# Substitutions in a nanobody designed against the KaiA C-terminal domain

Target sequence: DTAFFFRRMSPADKRKLLDELRSIYRTIVLEYFNTDAKVNERIDEFVSKAFFADISVSQVLEIHVELMDTFSKQLKLEGRSEDILLDYRLTLIDVIAHLCEMYRRSIPR

Starting nanobody sequence: QVQLVESGGGMVQPGGSLRLSCAASGFIFSDYFMSWVRRAPGKGPEWVSTINPLGDSTNYADSVKGRFTISRDNAKNTLYLQMNSLKPEDTALYYCAAENKVLNETHWGQGTQVTVSS

Structure prediction before any mutation:
């Protein structure tokens, strides 16, 4: 039980962890609807880092919203519908479900 | 403005090697799956190889496995195809393609000619 909690980290360590999580999440989104199965490994990496650092679900949601906003701005500049981004709510659900499963498994029997 | 510019094609003898490059601009290169697709004379397009955005997962058509290696340098916005042990049937116009499913975007280059003959 020596996990490094996010809220105990220095400001520099917090920024580094969040940047790592943002990078992994971006990769998850970019690969999510590709037929290759590598996405599950990336989800496992994301949730493991988030779980052991005690990252809140609110932080995970913020990471998702920030990324969707980035793609939304690009689609708007191109005059295109943003409806395709609605499909990526599935990515958020999938990540949250995996995180919840890690918490469930951590409960002593 | 989106551009994909292939280079490195040419004439080579059977058994020879060539390295193709595709220089990308006008989009975030590291957000795209990158592919090589070739079109031989009188034939339709044939997928050759694909590499994921990070560059750590690659796939190849059976006809080129073990002879061709796809790679990318995200710092240089460049895609590569190392072609070894070339055969006459590799003669084709080779296209660079980029796909981002989140943005529903696909981009194509103009192609570079590879000719393998004695």
């Amino acid at each position: 039980d020596t996990a490094f909690f996010f809220r105990r980290m220095s400001p520099a360590d917090k920024r580094k962890l969040l940047d790592e999580l943002r990078s992994i999440y971006r990769t998850i989104v970019l690969e999510y609807f590709n037929t290759d199965a590598k996405v599950n490994e990336r989800i496992d990496e994301f949730v493991s880092k988030a779980f052991f650092a005690d990252i809140s679900v609110s932080q995970v949601l913020e990471i998702h919203v920030e990324l969707m906003d980035t793609f939304s701005k690009q689609l708007k500049l191109e005059g295109r519908s943003e409806d395709i981004l609605l499909d990526y709510r599935l990515t958020l659900i999938d990540v949250i479900a995996h995180l919840c499963e890690m918490y469930r498994r951590s409960i002593p029997r | 403005q989106v551009q994909l510019v292939e280079s490195g094609g040419g004439m080579v003898q059977p058994g020879g090697s060539l390295r193709l490059s595709c220089a990308a601009s006008g989009f975030i290169f590291s957000d795209y799956f990158m592919s090589w697709v070739r079109r031989a004379p009188g034939k339709g397009p044939e997928w050759v190889s694909t590499i994921n955005p990070l560059g750590d997962s690659t796939n190849y058509a059976d006809s080129v496995k073990g002879r061709f290696t796809i790679s990318r340098d995200n710092a240089k916005n460049t895609l590569y195809l190392q072609m070894n042990s070339l055969k006459p049937e590799d003669t084709a116009l080779y296209y660079c393609a980029a796909e981002n499913k989140v943005l529903n975007e696909t981009h194509w280059g103009q192609g570079t000619q590879v000719t393998v003959s004695s």

The target is the C-terminal domain of the circadian clock protein KaiA from Thermosynechococcus vestitus, and the binder is a 118-residue nanobody. Numbering runs sequentially along each chain and follows no antibody scheme.

The site spans helices and loops. The nanobody's CDR1 sits by KaiA's Arg26 and Leu30, and CDR2 faces a polar stretch around KaiA's Glu31 and Arg42. CDR3 covers a hydrophobic patch that includes KaiA's Leu30, Phe71, Leu75 and Tyr88, and reaches the target loops carrying Phe33 and Arg80.

All structures and effects on binding here are computed rather than measured, and reflect how a structure prediction model judges the interface. Each mutant is compared with the baseline, the best design up to that point.

## Lysine in place of Glu105

With lysine in place of Glu105 in CDR3, the mutant ranks level with the starting design, which remains the baseline. The glutamate forms a salt bridge with KaiA's Arg80 but lies near the target's negatively charged Glu78. Lysine pairs with Glu78 instead, so the charge reversal probably trades one ion pair for another of similar worth.

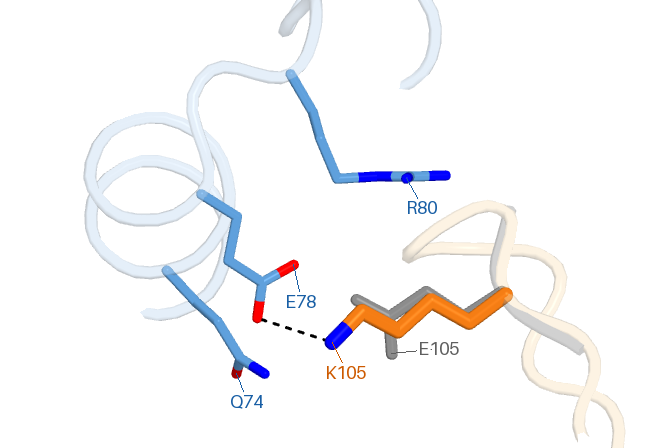
Lysine (orange) in place of Glu105 (gray), with KaiA's Gln74, Glu78 and Arg80 in blue. Here and below, any dashes link polar atoms that lie close in one sampled model; the text counts only contacts that most of the models share.

## Tryptophan in place of Asp31

Tryptophan in place of Asp31 in CDR1 leaves computed binding essentially unchanged and is not kept. The aspartate pairs with KaiA's Arg26 and rests against Leu30, whereas the indole lies against the target's Thr70, Phe71 and Gln74. The new packing may roughly repay the lost salt bridge.

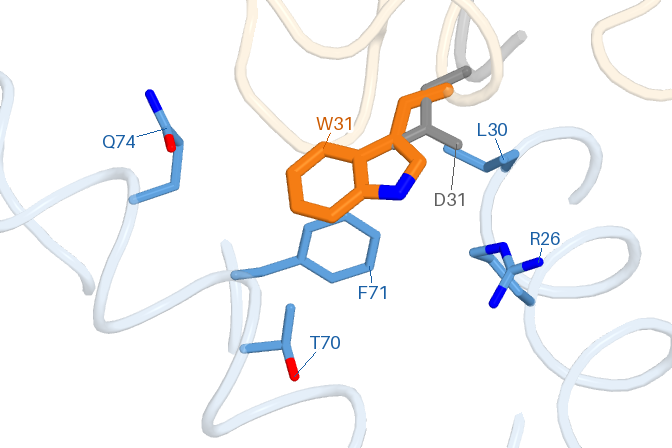
Tryptophan in place of Asp31, with KaiA's Arg26, Leu30, Thr70, Phe71 and Gln74.

## Valine in place of Pro53

Valine in place of Pro53 in CDR2 is predicted to stabilize the complex, and this mutant becomes the baseline. Proline only grazes KaiA's Glu31, while valine sits against it. Nearby, the nanobody's Asp56 gains a backbone hydrogen bond to target Lys38, and its Ser57 meets Lys38 and bonds to the backbone of target Asp36. Removing the rigid proline ring plausibly lets the loop settle more closely onto KaiA.

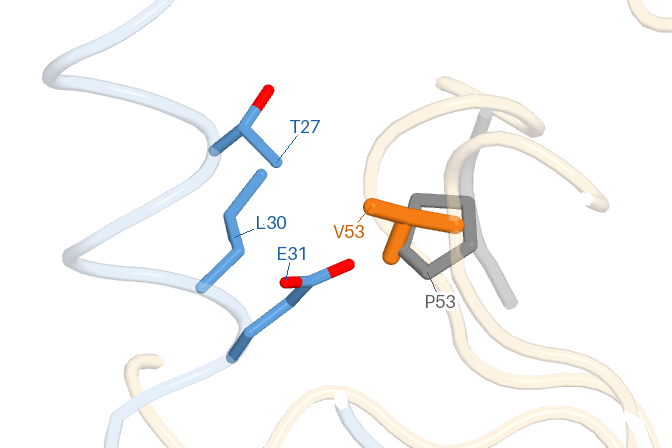
Valine in place of Pro53, with KaiA's Thr27, Leu30 and Glu31.

## Glutamine in place of Ser57

The predicted effect of glutamine in place of Ser57 in CDR2 is neutral, so serine stays. The longer side chain keeps serine's contacts, adds a hydrogen bond to the backbone of KaiA's Lys38 and reaches target Ala37. Losses elsewhere may offset this, including the bond from the nanobody's Asn59 to target Asp36.

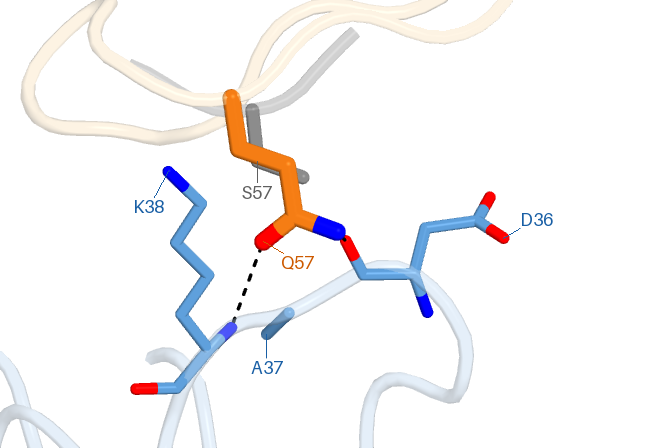
Glutamine in place of Ser57, with KaiA's Asp36, Ala37 and Lys38.

## Methionine in place of Leu103

Methionine in place of Leu103 in CDR3 is expected neither to help nor to hurt, and the baseline stands. Leucine lies against KaiA's Phe71, Gln74 and Leu75, and its backbone bonds to target Arg80. Methionine retains only Gln74 and Leu75, which suggests that a flexible hydrophobic side chain of similar size covers enough of this helix.

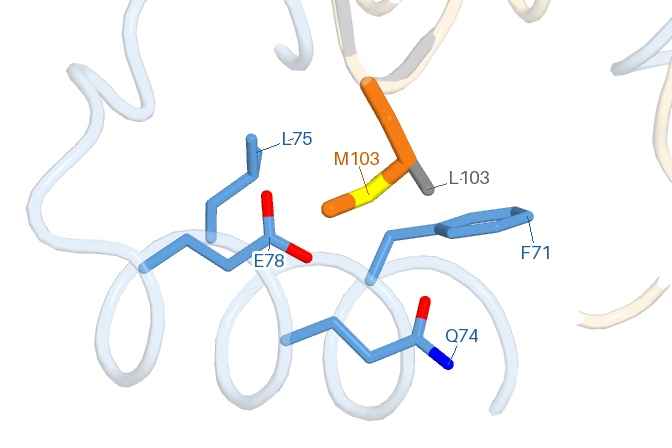
Methionine in place of Leu103, with KaiA's Phe71, Gln74, Leu75 and Glu78.

## Tyrosine in place of Asp56

With tyrosine in place of Asp56 in CDR2, computed binding goes down sharply, and the substitution is dropped. Despite lying near KaiA's Glu31, the aspartate makes a salt bridge with target Arg42 and a backbone hydrogen bond to target Lys38. Tyrosine loses both and only brushes Arg42, while the nanobody's Leu54, Ser57 and Asn59 also lose packing. The missing charge is a likely cause, perhaps compounded by a bulky ring that unsettles the loop.

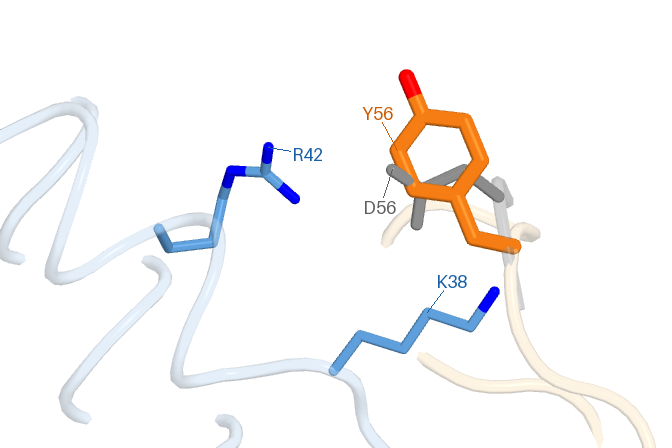
Tyrosine in place of Asp56, with KaiA's Lys38 and Arg42.

## Isoleucine in place of Lys101

The mutant with isoleucine in place of Lys101 in CDR3 ranks lower and is set aside. Lysine hydrogen bonds to the backbone of KaiA's Phe33 and lies along the adjacent Asn34. Isoleucine makes only glancing contact with the target's Leu30, Asn34, Ile84 and Tyr88. It appears to give up a polar anchor without gaining real hydrophobic packing.

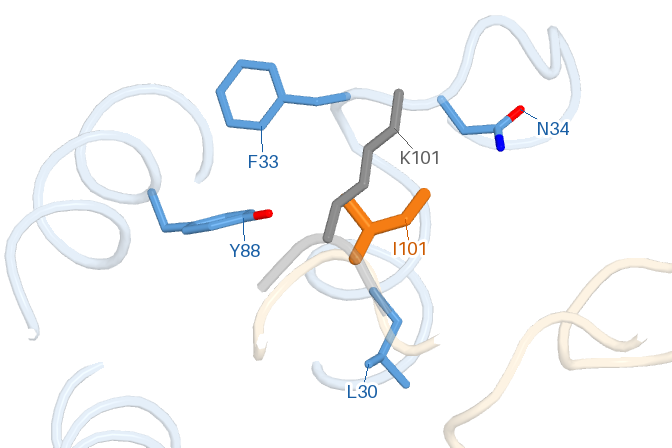
Isoleucine in place of Lys101, with KaiA's Leu30, Phe33, Asn34 and Tyr88.

## Isoleucine in place of Val102

Isoleucine in place of Val102 in CDR3 has a slightly negative predicted effect, so valine stays. Both residues nestle among KaiA's Val29, Leu30, Phe71 and Tyr88, so the extra carbon finds no new partner. The nanobody's neighboring Leu103 loses its contact with Phe71, which may account for the small cost.

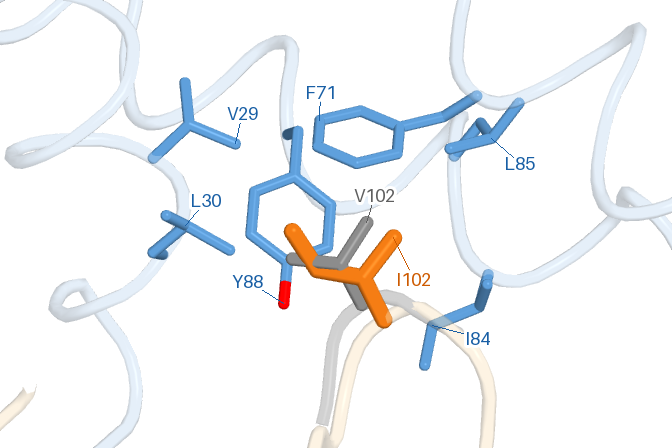
Isoleucine in place of Val102, with KaiA's Val29, Leu30, Phe71 and Tyr88.

## Glutamine in place of Asn104

Glutamine in place of Asn104 in CDR3 is expected to help slightly, and it joins Val53 in the baseline. Asparagine makes a backbone hydrogen bond to KaiA's Arg80, whereas glutamine leans on target Ile84. The added methylene may supply the reach, though the contacts do not establish why this exchange is favored.

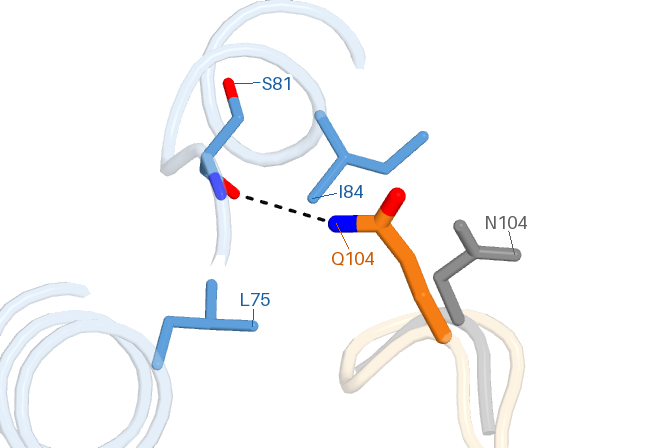
Glutamine in place of Asn104, with KaiA's Leu75, Ser81 and Ile84.

## Isoleucine in place of Val102, alongside Gln104

On the baseline carrying Gln104, isoleucine in place of Val102 makes no clear difference to the ranking and is not adopted. It again meets the same hydrophobic residues as valine. This time the nanobody's Gln104 loses contact with target Ile84, and its Lys101 shifts its hydrogen bond from KaiA's Phe33 to Asn34. In both backgrounds, the added bulk seems to nudge its neighbors without benefit.

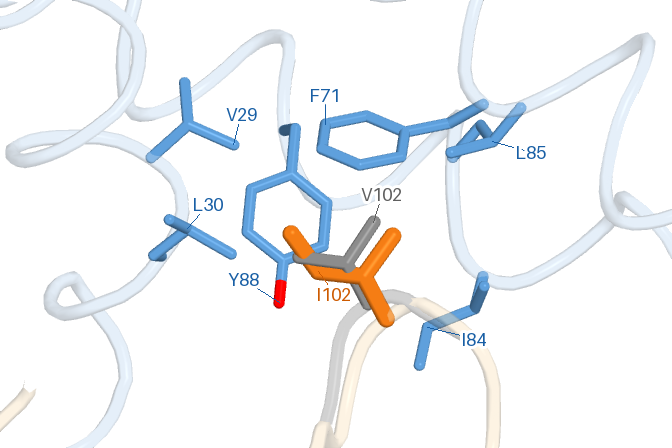
Isoleucine in place of Val102, with KaiA's Val29, Leu30, Phe71, Ile84, Leu85 and Tyr88.

## Asparagine in place of Asp56

Asparagine in place of Asp56 is predicted to destabilize the complex, so aspartate is retained. The amide has nearly the same shape but no charge, and it only skims KaiA's Lys38 and Arg42. Together with the tyrosine mutant, this suggests that pairing with Arg42 outweighs any repulsion from target Glu31. The nanobody's Glu105 also loses its salt bridge to target Arg80, which may contribute.

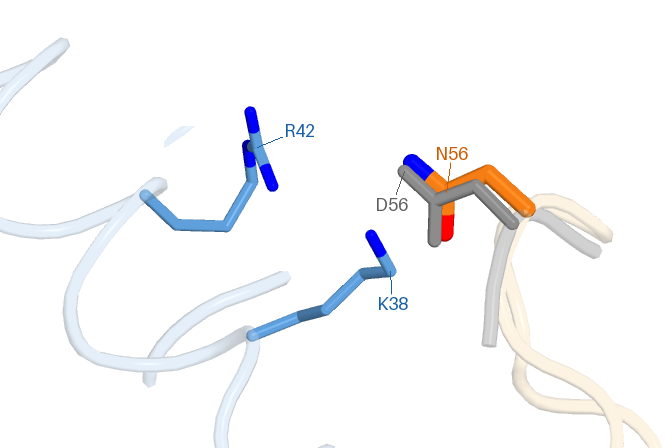
Asparagine in place of Asp56, with KaiA's Lys38 and Arg42.

## Proline in place of Lys101

Proline in place of Lys101 is expected to hurt, and the baseline is unchanged. The ring rests on KaiA's Leu30 but gives up lysine's hold on the target's Phe33 and Asn34. As with isoleucine, a nonpolar side chain seems a poor replacement for a hydrogen bond donor at this loop.

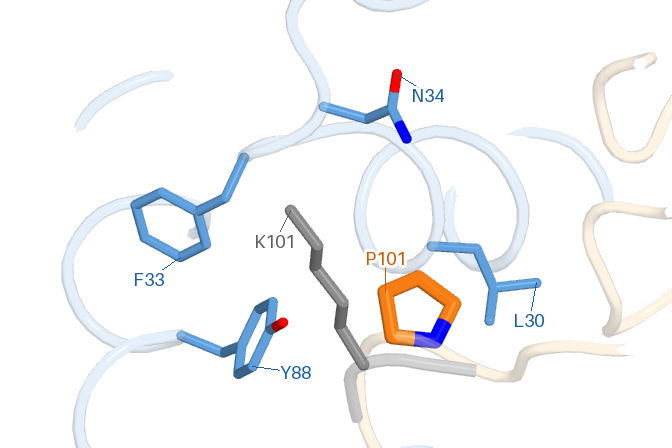
Proline in place of Lys101, with KaiA's Leu30, Phe33, Asn34 and Tyr88.

## Isoleucine in place of Asn100

With isoleucine in place of Asn100 in CDR3, computed binding goes up slightly, and the substitution is carried forward. Asparagine hardly reaches KaiA's Leu30, while isoleucine fits against it, probably a better match for that nonpolar side chain. The nanobody's Val102 loses its own contact with Leu30, which may limit the gain.

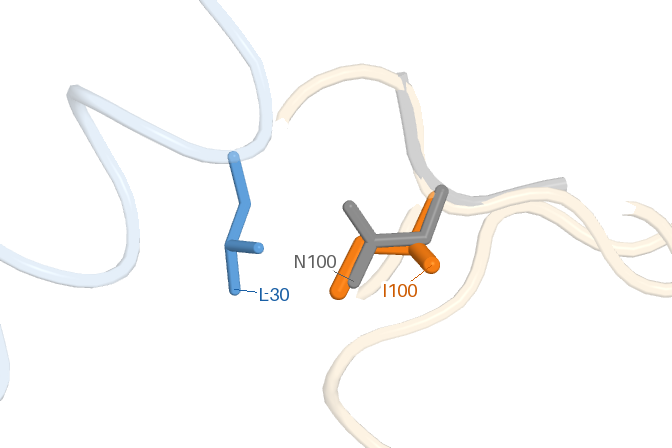
Isoleucine in place of Asn100, with KaiA's Leu30.

## Aspartate in place of Gln104

Aspartate in place of Gln104 ranks on a par with the baseline, so glutamine remains. The contact with KaiA's Ile84 disappears, and the backbone hydrogen bond to target Arg80 returns. Since this carries no clear cost, touching Ile84 is unlikely to be the whole explanation for glutamine's small edge over asparagine.

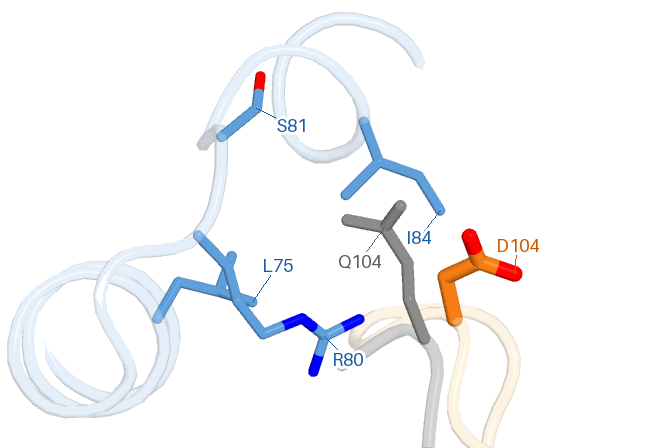
Aspartate in place of Gln104, with KaiA's Leu75, Arg80, Ser81 and Ile84.

## Tryptophan in place of Lys101

For tryptophan in place of Lys101, the predicted effect is negative, and lysine is kept. The indole lies against KaiA's Phe33, but the hydrogen bond to that residue's backbone and the contact with target Asn34 are gone. Aromatic packing apparently cannot replace what lysine's long, flexible arm and amine provide.

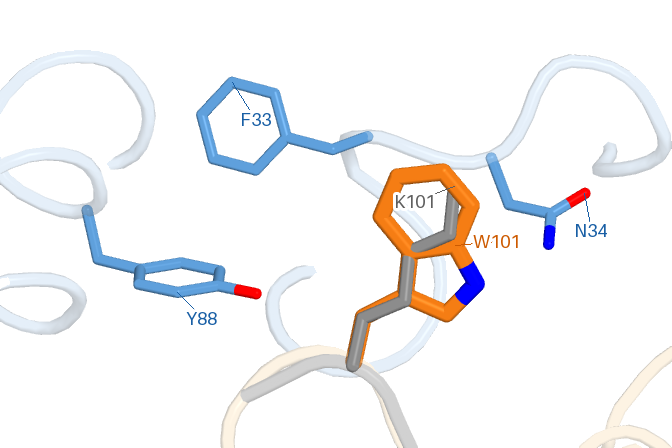
Tryptophan in place of Lys101, with KaiA's Phe33, Asn34 and Tyr88.

## Lysine in place of Glu105, alongside Val53, Ile100 and Gln104

On this baseline, lysine in place of Glu105 leaves computed binding about where it is, and glutamate stays. The salt bridge again moves from KaiA's Arg80 to its Glu78, now with some packing against Glu78 as well. With opposite charges close together, this part of the target seems able to accept either sign.

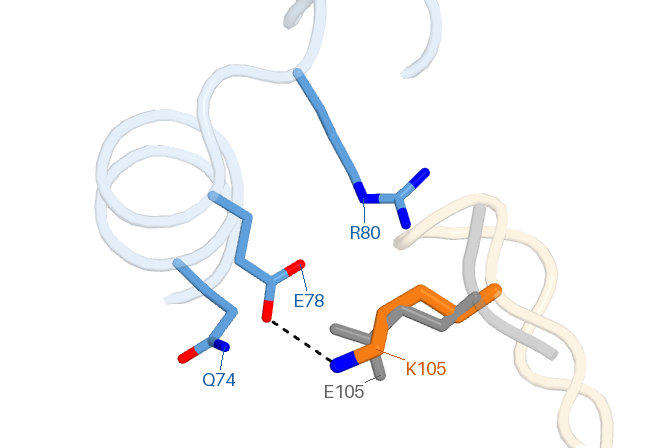
Lysine in place of Glu105, with KaiA's Gln74, Glu78 and Arg80.

## Val53, Ile100 and Gln104 together

The best design has valine in place of Pro53, isoleucine in place of Asn100 and glutamine in place of Asn104. It ranks far higher than the starting nanobody, and its interface is predicted with confidence.

Final sequence: QVQLVESGGGMVQPGGSLRLSCAASGFIFSDYFMSWVRRAPGKGPEWVSTINVLGDSTNYADSVKGRFTISRDNAKNTLYLQMNSLKPEDTALYYCAAEIKVLQETHWGQGTQVTVSS

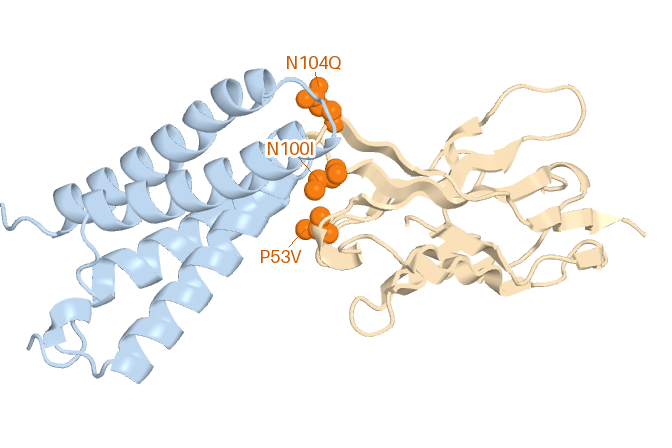
The whole complex, with KaiA in pale blue, the nanobody in pale orange, and its Val53, Ile100 and Gln104 side chains as orange spheres.

The predictions favor a binder that holds KaiA's hydrophobic patch with polar anchors beside it. The clearest anchors are the nanobody's Asp56, whose negative charge pairs with target Arg42, and its Lys101, whose amine reaches the target loop at Phe33 and Asn34. Over the patch, aliphatic CDR3 residues are favored: isoleucine at 100 against KaiA's Leu30, valine at 102 against its Phe71 and Tyr88, and leucine or methionine at 103 against its Gln74 and Leu75. In CDR2, valine is preferred to proline at 53, the largest single predicted gain.

Binder positions 31, 57 and 105 tolerate the alternatives tried, and glutamine and aspartate serve about equally at 104. Extra bulk at 102 brings no predicted benefit. The changes to avoid are removing the charge at 56, especially with a large aromatic ring, and trading the lysine at 101 for a hydrophobic residue.